An arginine on one strand of the DUF1330 domain-containing protein from Gammaproteobacteria marked the site studied here, placing a positive charge near the hydrophobic side chains of a helix. The binder was a nanobody, and both chains were numbered sequentially rather than by an antibody scheme. All structures and changes in binding came from a model that scored predicted interfaces, not from measurement.

Target sequence: MAAYAIVDVHIFDIADYLDYQQALGPLLREAGARYLARGGEFEVFAGHMQPERLIILEFPSHDRLRQFFQGDDYQALLPQQEACCRACVIGVSGLPEPTLP

Starting nanobody: EVQLVESGGGLVQPGGSLRLSCAASGRIFNVEFMGWYRQAPGKGRELVAGIFIPTNTKGYADSVKGRFTISRDNAKNTLYLQMNSLRPEDTAVYYCAFIFDFDGWPADEPRIYWGQGTLVTVSS

Structure prediction before any mutation:
């Protein structure tokens, strides 16, 4: 079953963020992740959430998602990430593939 | 393929103004970021100003804040850099750059496209 990383990013250094993105991209690709949304327009229809830049990543499984975010390669990027932005990252398991009636 | 063409560079006295333009043509889907970079002689290329798309979040290098303004014209696919209160240290070749979403881009093509550059010289 697929799993999803939901990310909200507040960027305070655009140049460093671009460098971080370039370092992050190959690691995501090797983990089998793909972007479902990356910095698209958003609307808050209810509640008090104040997102800034929303990202949704699909991973092949929750285990693969966990291995990526707990893995040495991602952890090694955290100082670079923290120099450019604040990120909230949550992982959630997807539903089983639906069967059509 | 994307083609970026910069214009508006030239020779100007300190305190003067220039407006750079970058016209984009070709395949311009999935653009995530548009920016102006510069490279002075003997120095590395540095980001001067940029815009994230679609939110239009802008950022500037500290050395140009308050003097430079980045903007874009969606109808013409054109990126601008208004440079005011120019100083000799602003002398450089200025490059336009577009960054595309990697997921929609072939692995053997660059995610970033550069123009050929336009020279800005600030000298009395």
């Amino acid at each position: 079953m697929a799993a999803y990383a939901i990310v909200d990013v507040h960027i305070f250094d655009i140049a460093d963020y671009l460098d971080y993105q370039q370092a992050l991209g190959p690691l995501l690709r090797e983990a089998g992740a793909r972007y479902l949304a990356r910095g698209g327009e958003f609307e808050v229809f209810a509640g008090h959430m104040q997102p800034e830049r929303l990202i949704i990543l699909e991973f092949p499984s929750h285990d693969r998602l966990r291995q990526f975010f707990q893995g040495d390669d991602y952890q090694a990027l955290l100082p670079q990430q923290e120099a450019c932005c604040r990120a909230c990252v949550i992982g959630v398991s997807g539903l089983p593939e639906p069967t059509l009636p | 393929e994307v083609q970026l063409v910069e214009s508006g560079g030239g020779l100007v006295q300190p305190g003067g103004s220039l407006r750079l333009s970058c016209a984009a043509s070709g395949r311009i889907f999935n653009v995530e970021f548009m920016g102006w970079y510069r490279q002075a002689p003997g120095k590395g290329r540095e980001l001067v100003a940029g815009i994230f798309i679609p939110t239009n979040t802008k950022g500037y290098a500290d050395s140009v804040k308050g003097r430079f303004t980045i903007s874009r014209d969606n109808a013409k696919n054109t990126l601008y850099l208004q440079m005011n209160s120019l100083r000799p240290e602003d002398t450089a070749v200025y490059y336009c750059a577009f960054i595309f979403d990697f997921d929609g881009w072939p692995a053997d093509e660059p995610r970033i496209y550069w123009g050929q550059g336009t020279l800005v010289t600030v000298s009395s």

That arginine, R38, initially formed salt bridges with binder E32 in CDR1 and D101 in CDR3, and E32 also reached target R53. The binder's F33, L47, F52 and I99 together covered the target's helical residues I14, A15, Y17 and L18. Each step was applied to the baseline, the best design up to that point, and compared with it.

The first step, K58R+D103L, ranked lower than the starting design. K58 in CDR2 had only grazed target I14, while D103 in CDR3 had rested against target Y35. The variant could not be placed with confidence, so the effects of the larger cation and the lost carboxylate remained unclear.

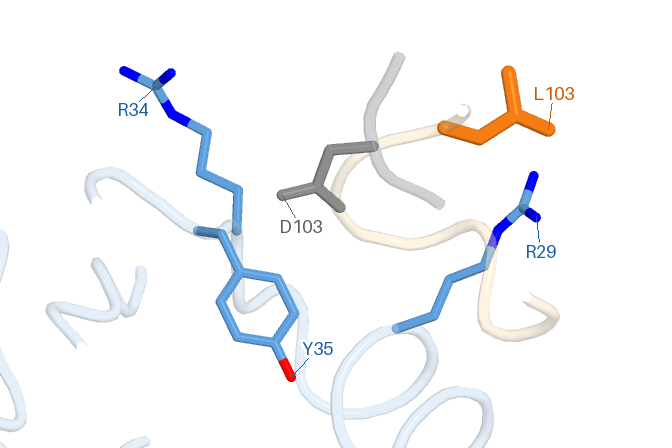
D103L is shown near target R29, R34 and Y35, with the old side chain gray, the new one orange and target residues blue. Here and below, any dashes link polar atoms that lie close in one sampled model; the description keeps to bonds found in a majority of the models.

F52Y+P54I+G59D, all in CDR2, was predicted to bind worse. F52 had contacted target I11, I14, Y17, L18 and R53, P54 had met the target's G40–E41 loop, and G59 had brushed I14. No reliable pose emerged, although added polarity beside this largely hydrophobic patch was a possible cost.

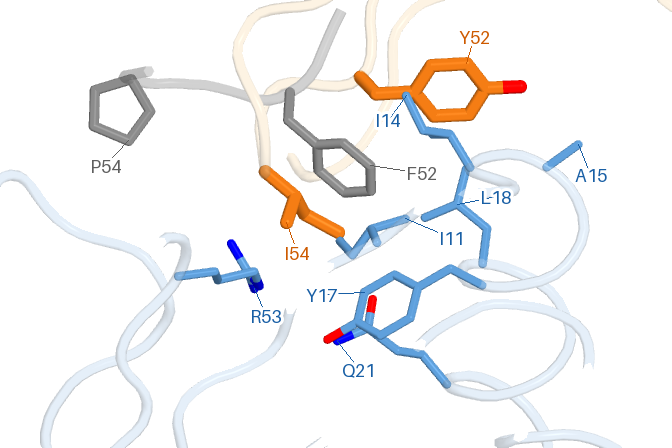
F52Y+P54I is shown with target I11, I14, Y17, L18 and R53.

D103G+E109V was superior by the score and became the baseline. Position 103 left target Y35 and lay lightly against Q21 and Q22, while position 109 had no steady contact in either form. Binder F102 gained target L18 and binder W105 gained R29, although the E32–R53 and D101–R38 salt bridges were lost. Glycine may have let CDR3 settle differently, but neither edit was tested alone.

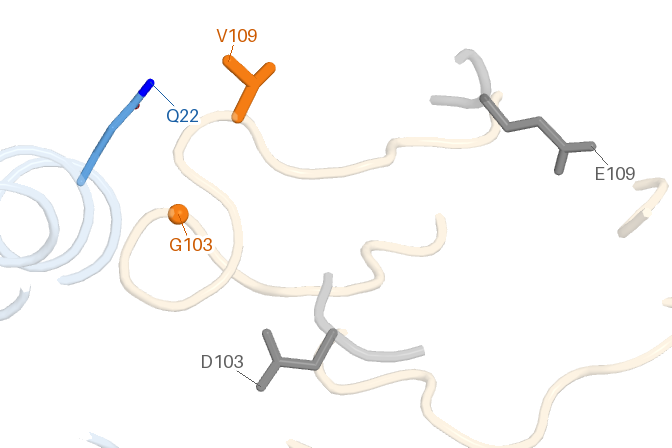
D103G+E109V is shown with target Q22.

F33W+G50W was computed to be strongly unfavorable. F33 had lain against target I14 and L18, and G50 in CDR2 had just reached I14. Two indole rings probably overcrowded this area, though there was no dependable pose to confirm it.

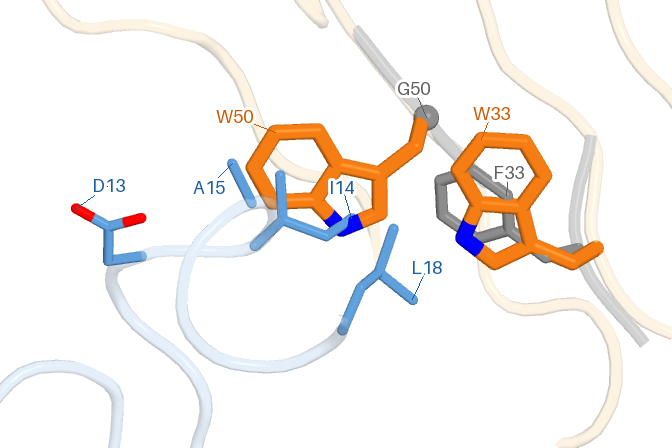
F33W+G50W is shown with target D13, I14, A15 and L18.

F33Y+D101Q ranked far lower. It put a hydroxyl on the ring facing target I14 and L18 and removed a negative charge lying marginally in contact with R38. Either might have been costly, and the model found no convincing arrangement.

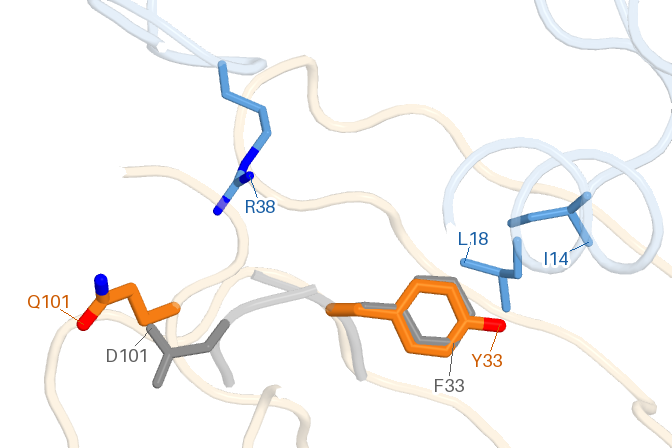
F33Y+D101Q is shown with target I14, L18 and R38.

W105Y alone was expected to give a weaker binder. The tryptophan had spanned target R29, R34 and Y35, with a backbone hydrogen bond to R38. The tyrosine variant had no trustworthy pose, suggesting that this version of CDR3 relied on the larger ring.

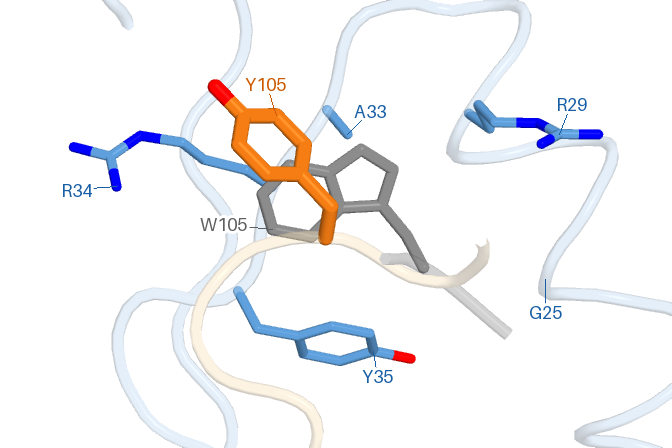
W105Y is shown with target G25, R29, A33, R34 and Y35.

G50K+G103N+G104Y was inferior by the score. G50 had skimmed target I14, G103 had skimmed Q21 and Q22, and G104 had lacked a steady partner. Replacing three glycines may have restricted the backbone or added too much bulk, but the variant's placement was uncertain.

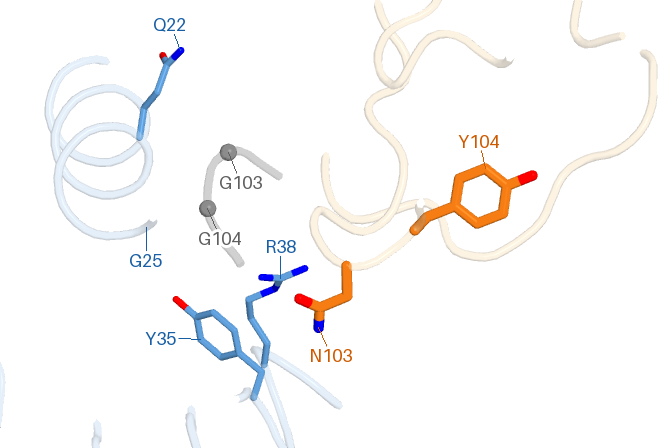
G103N+G104Y is shown with target Q22, G25, Y35 and R38.

F52Y+W105Y ranked about level, and the baseline was kept. The pose shifted: Y52 retained target I11, I14 and R53 but lost Y17 and L18, and Y105 made no steady contact. Binder E32 switched from R38 to R53, and binder L47 and P54 released I14 and G40. New contacts of binder T55 with target E52 and binder T57 with target I11 may have compensated.

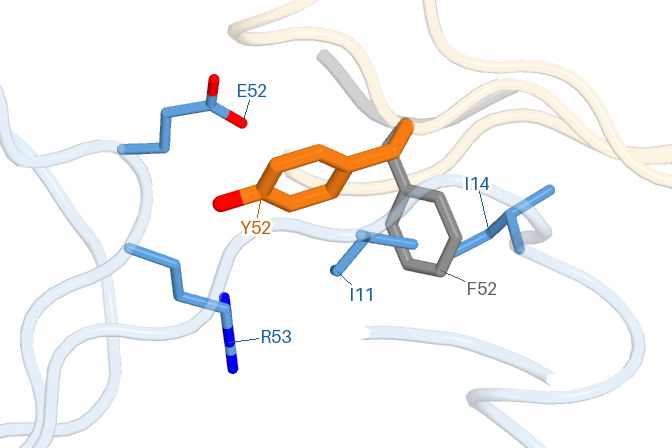
F52Y is shown with target I11, I14, E52 and R53.

G59A+G104L was predicted to bind much worse. G59 had made only glancing contact with target I14, and G104 had made no lasting contact. With the variant's pose unresolved, contacts did not explain so large a decline.

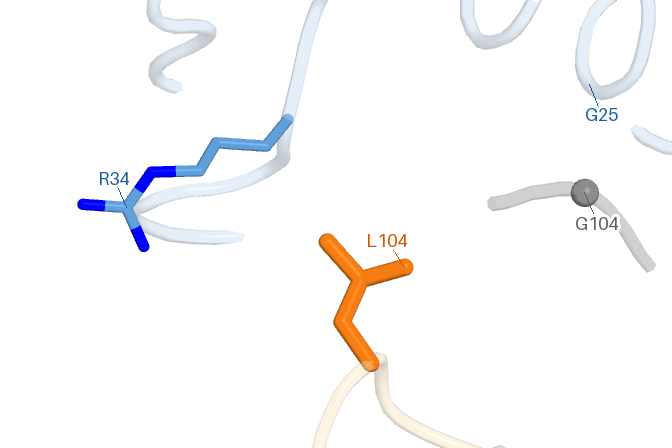
G104L is shown with target G25 and R34.

P54A was computed to be favorable and was carried forward. Alanine kept the contact with target G40 but gave up E41. In CDR3, D101 regained its salt bridge with target R38, F102 reached Q21 and D108 met R29, which W105 released. A smaller, less constrained residue in CDR2 apparently allowed the interface to readjust some distance away.

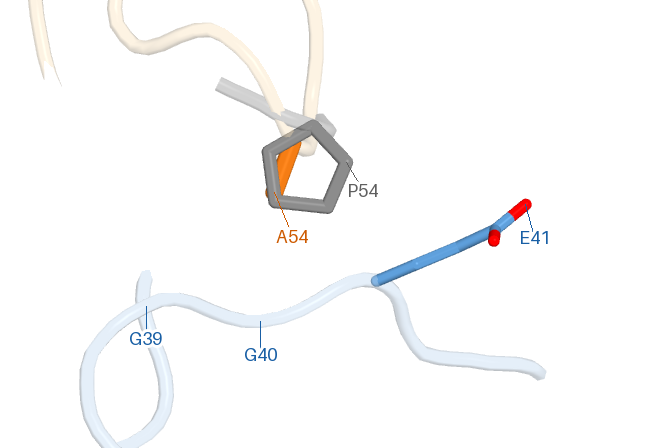
P54A is shown with target G39, G40 and E41.

F100V+W105Y+P110D left the score essentially unchanged and was not kept. Position 100 had no steady contact before or after, and Y105 held target R34 but lost Y35 and the hydrogen bond to R38. The previously unengaged position 110 formed a salt bridge with R38, and binder E32 regained R53, while binder F102 left L18 and Q21. Added charge pairing seemed to offset lost packing.

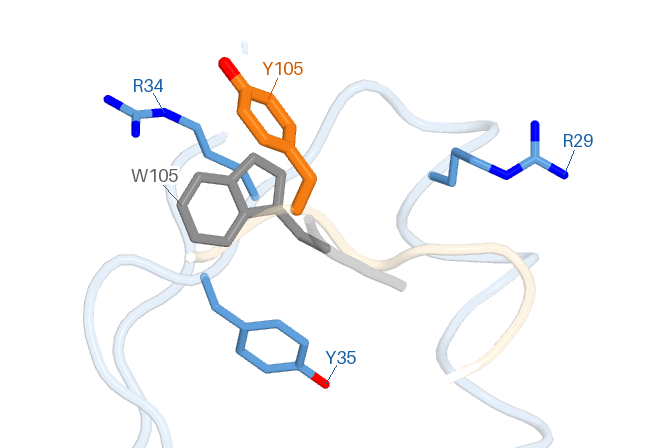
W105Y is shown with target R29, R34 and Y35.

A107I+D108Q was computed to be roughly neutral and was also set aside. Unlike alanine, I107 nestled among target G25, L28, A33, R34 and Y35, and binder G104 gained a backbone hydrogen bond with Y35. Q108, however, lost the aspartate's salt bridge and packing with target R29, which plausibly cancelled the gain.

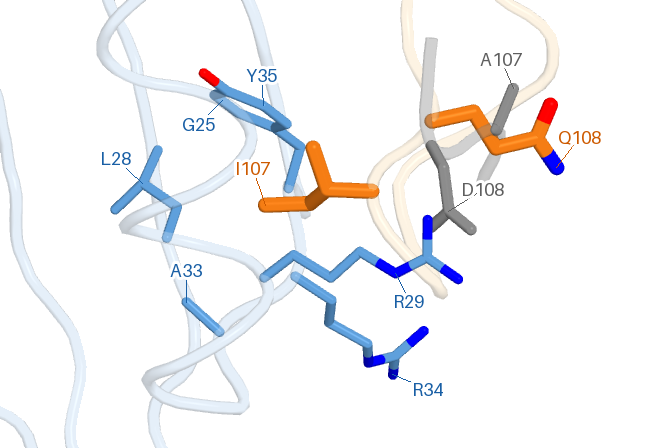
A107I+D108Q is shown with target G25, L28, R29, A33, R34 and Y35.

T55E ranked lower. Threonine in CDR2 had leaned on target F42, whereas glutamate lay against G39 and formed a salt bridge with R53. An exposed ion pair carries a desolvation cost, and this one probably failed to repay the lost contact with the aromatic ring.

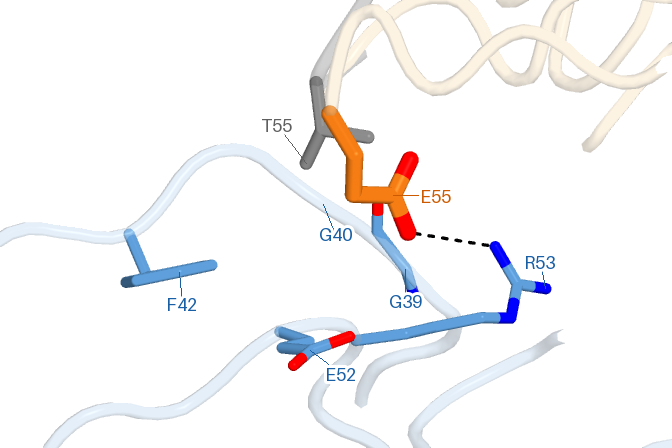
T55E is shown with target G39, G40, F42, E52 and R53.

F33L+T55S+P110H was expected to be a far weaker binder. It reduced the side chains touching target I14, L18 and F42, and replaced a proline with no steady contact. No credible pose resulted. Larger, more polar and smaller residues at binder position 33 had now all accompanied steep declines, though never as single edits.

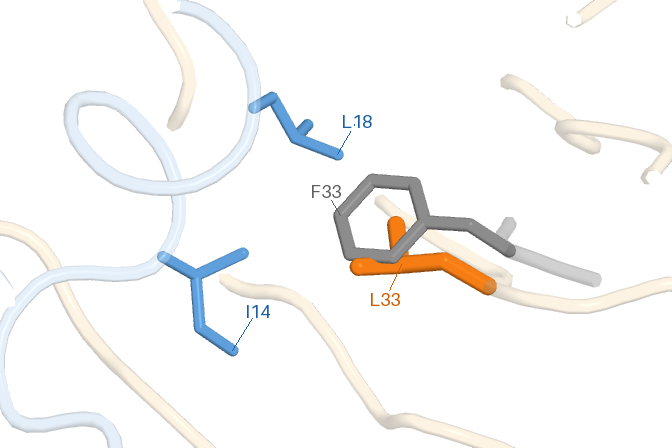
F33L is shown with target I14 and L18.

F102L+G104P+W105Y was predicted to bind better and became the baseline. L102 gave up target L18 and Q21 and only brushed R38, while Y105 kept R34 but lost Y35 and the hydrogen bond to R38. Position 104, formerly grazing G25 and R29, made a backbone-to-backbone hydrogen bond with Y35. Binder P106 gained G25 and L28 and binder E32 regained R53, though D108 packed less against R29. Since W105Y alone had been unfavorable earlier, the benefit probably depended on the rearranged loop as a whole.

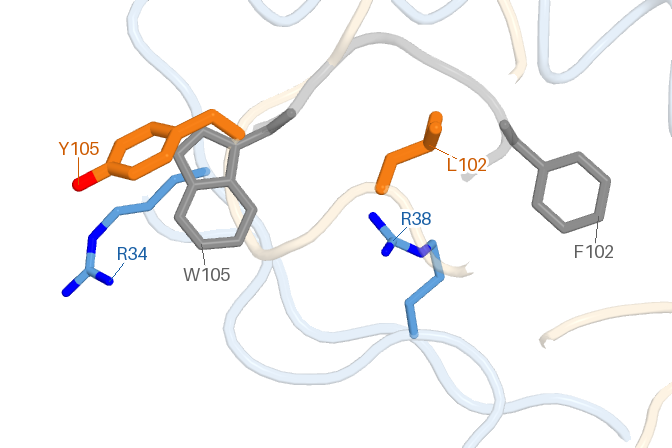
F102L+W105Y is shown with target R34 and R38.

T55E+T57I+P106D was inferior by the score. E55 again traded target F42 for G39 and R53, adding a hydrogen bond to the G40 backbone, and I57 reached target E52 where threonine had made no steady contact. D106 abandoned the proline's seat among target G25, L28, R29, A33 and Y35 and scarcely reached R38, while binder G103 lost its backbone hydrogen bond to R38. The new contacts apparently could not cover these losses.

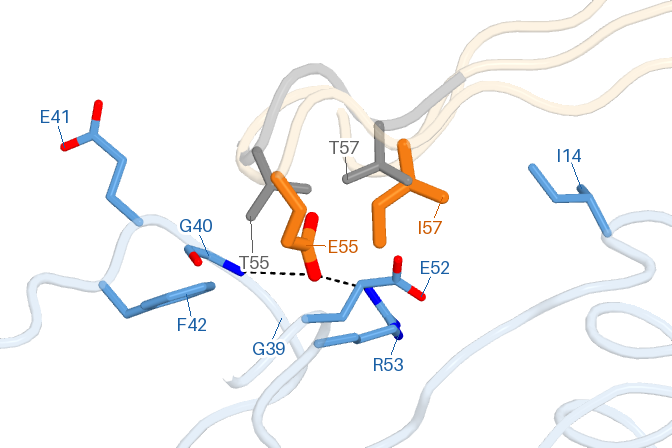
T55E+T57I is shown with target I14, G39, G40, F42, E52 and R53.

P106D+A107P was computed to be highly unfavorable. D106 exchanged the proline's broad packing for a salt bridge with target R29. P107 met target L28, R29 and Y35, where alanine had only skirted G25 and P26, but the G103–R38 hydrogen bond was again lost. A proline one position later did not appear to substitute for P106.

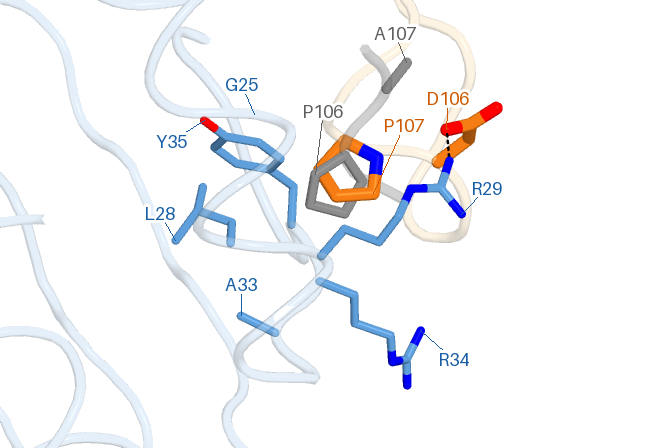
P106D+A107P is shown with target G25, L28, R29, A33, R34 and Y35.

P104F was predicted to bind worse. The backbone hydrogen bond with target Y35 disappeared, phenylalanine made only faint contact with R34 and Y35, and binder P106 lost A33. Backbone geometry therefore seemed to matter more here than side-chain area.

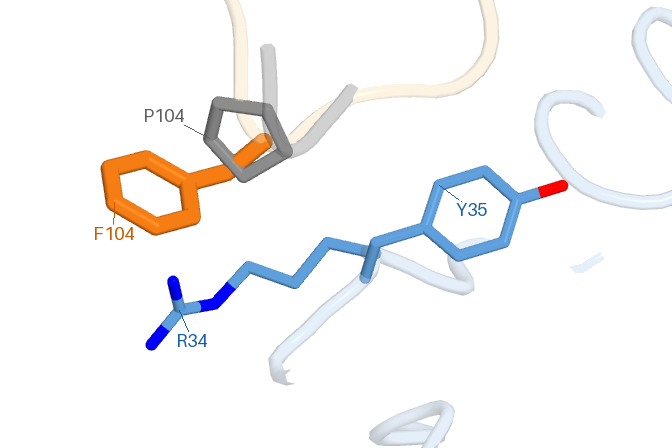
P104F is shown with target R34 and Y35.

The best design overall carried P54A+F102L+D103G+G104P+W105Y+E109V. It ranked far higher than the starting nanobody, and its predicted interface was of moderate confidence.

Final nanobody: EVQLVESGGGLVQPGGSLRLSCAASGRIFNVEFMGWYRQAPGKGRELVAGIFIATNTKGYADSVKGRFTISRDNAKNTLYLQMNSLRPEDTAVYYCAFIFDLGPYPADVPRIYWGQGTLVTVSS

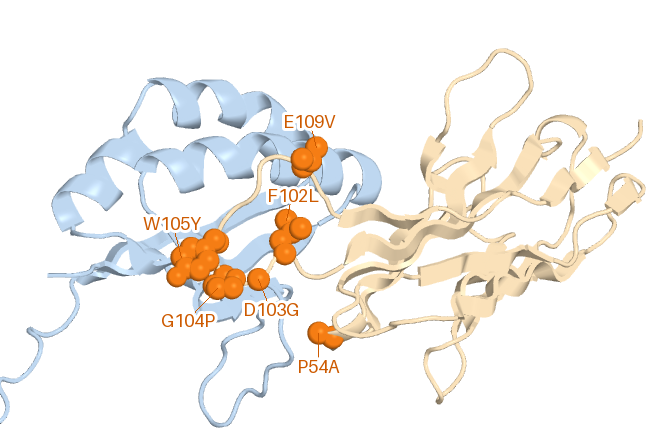
The final complex is shown with the target pale blue, the binder pale orange and the side chains that differ from the start as orange spheres.

The predictions favored a binder that covered the target's I14–L18 patch with hydrophobic side chains, here F33, L47 and F52, and met its arginines with carboxylates: E32 for R38 and R53, D101 for R38, and D108 for R29. In CDR2 they preferred a small alanine at 54 against target G40 and threonine at 55 against F42. In CDR3 they favored G103 and P104, whose backbones hydrogen-bonded to target R38 and Y35, followed by an aromatic residue against R34 and the compact, nonpolar P106 between L28 and Y35.

They disfavored trading packing for a salt bridge at binder position 55 and a bulky ring at 104. On the less direct evidence of combined edits, they also argued against replacing F33, placing aspartate at 106, or enlarging G50 and G59 beside target I14.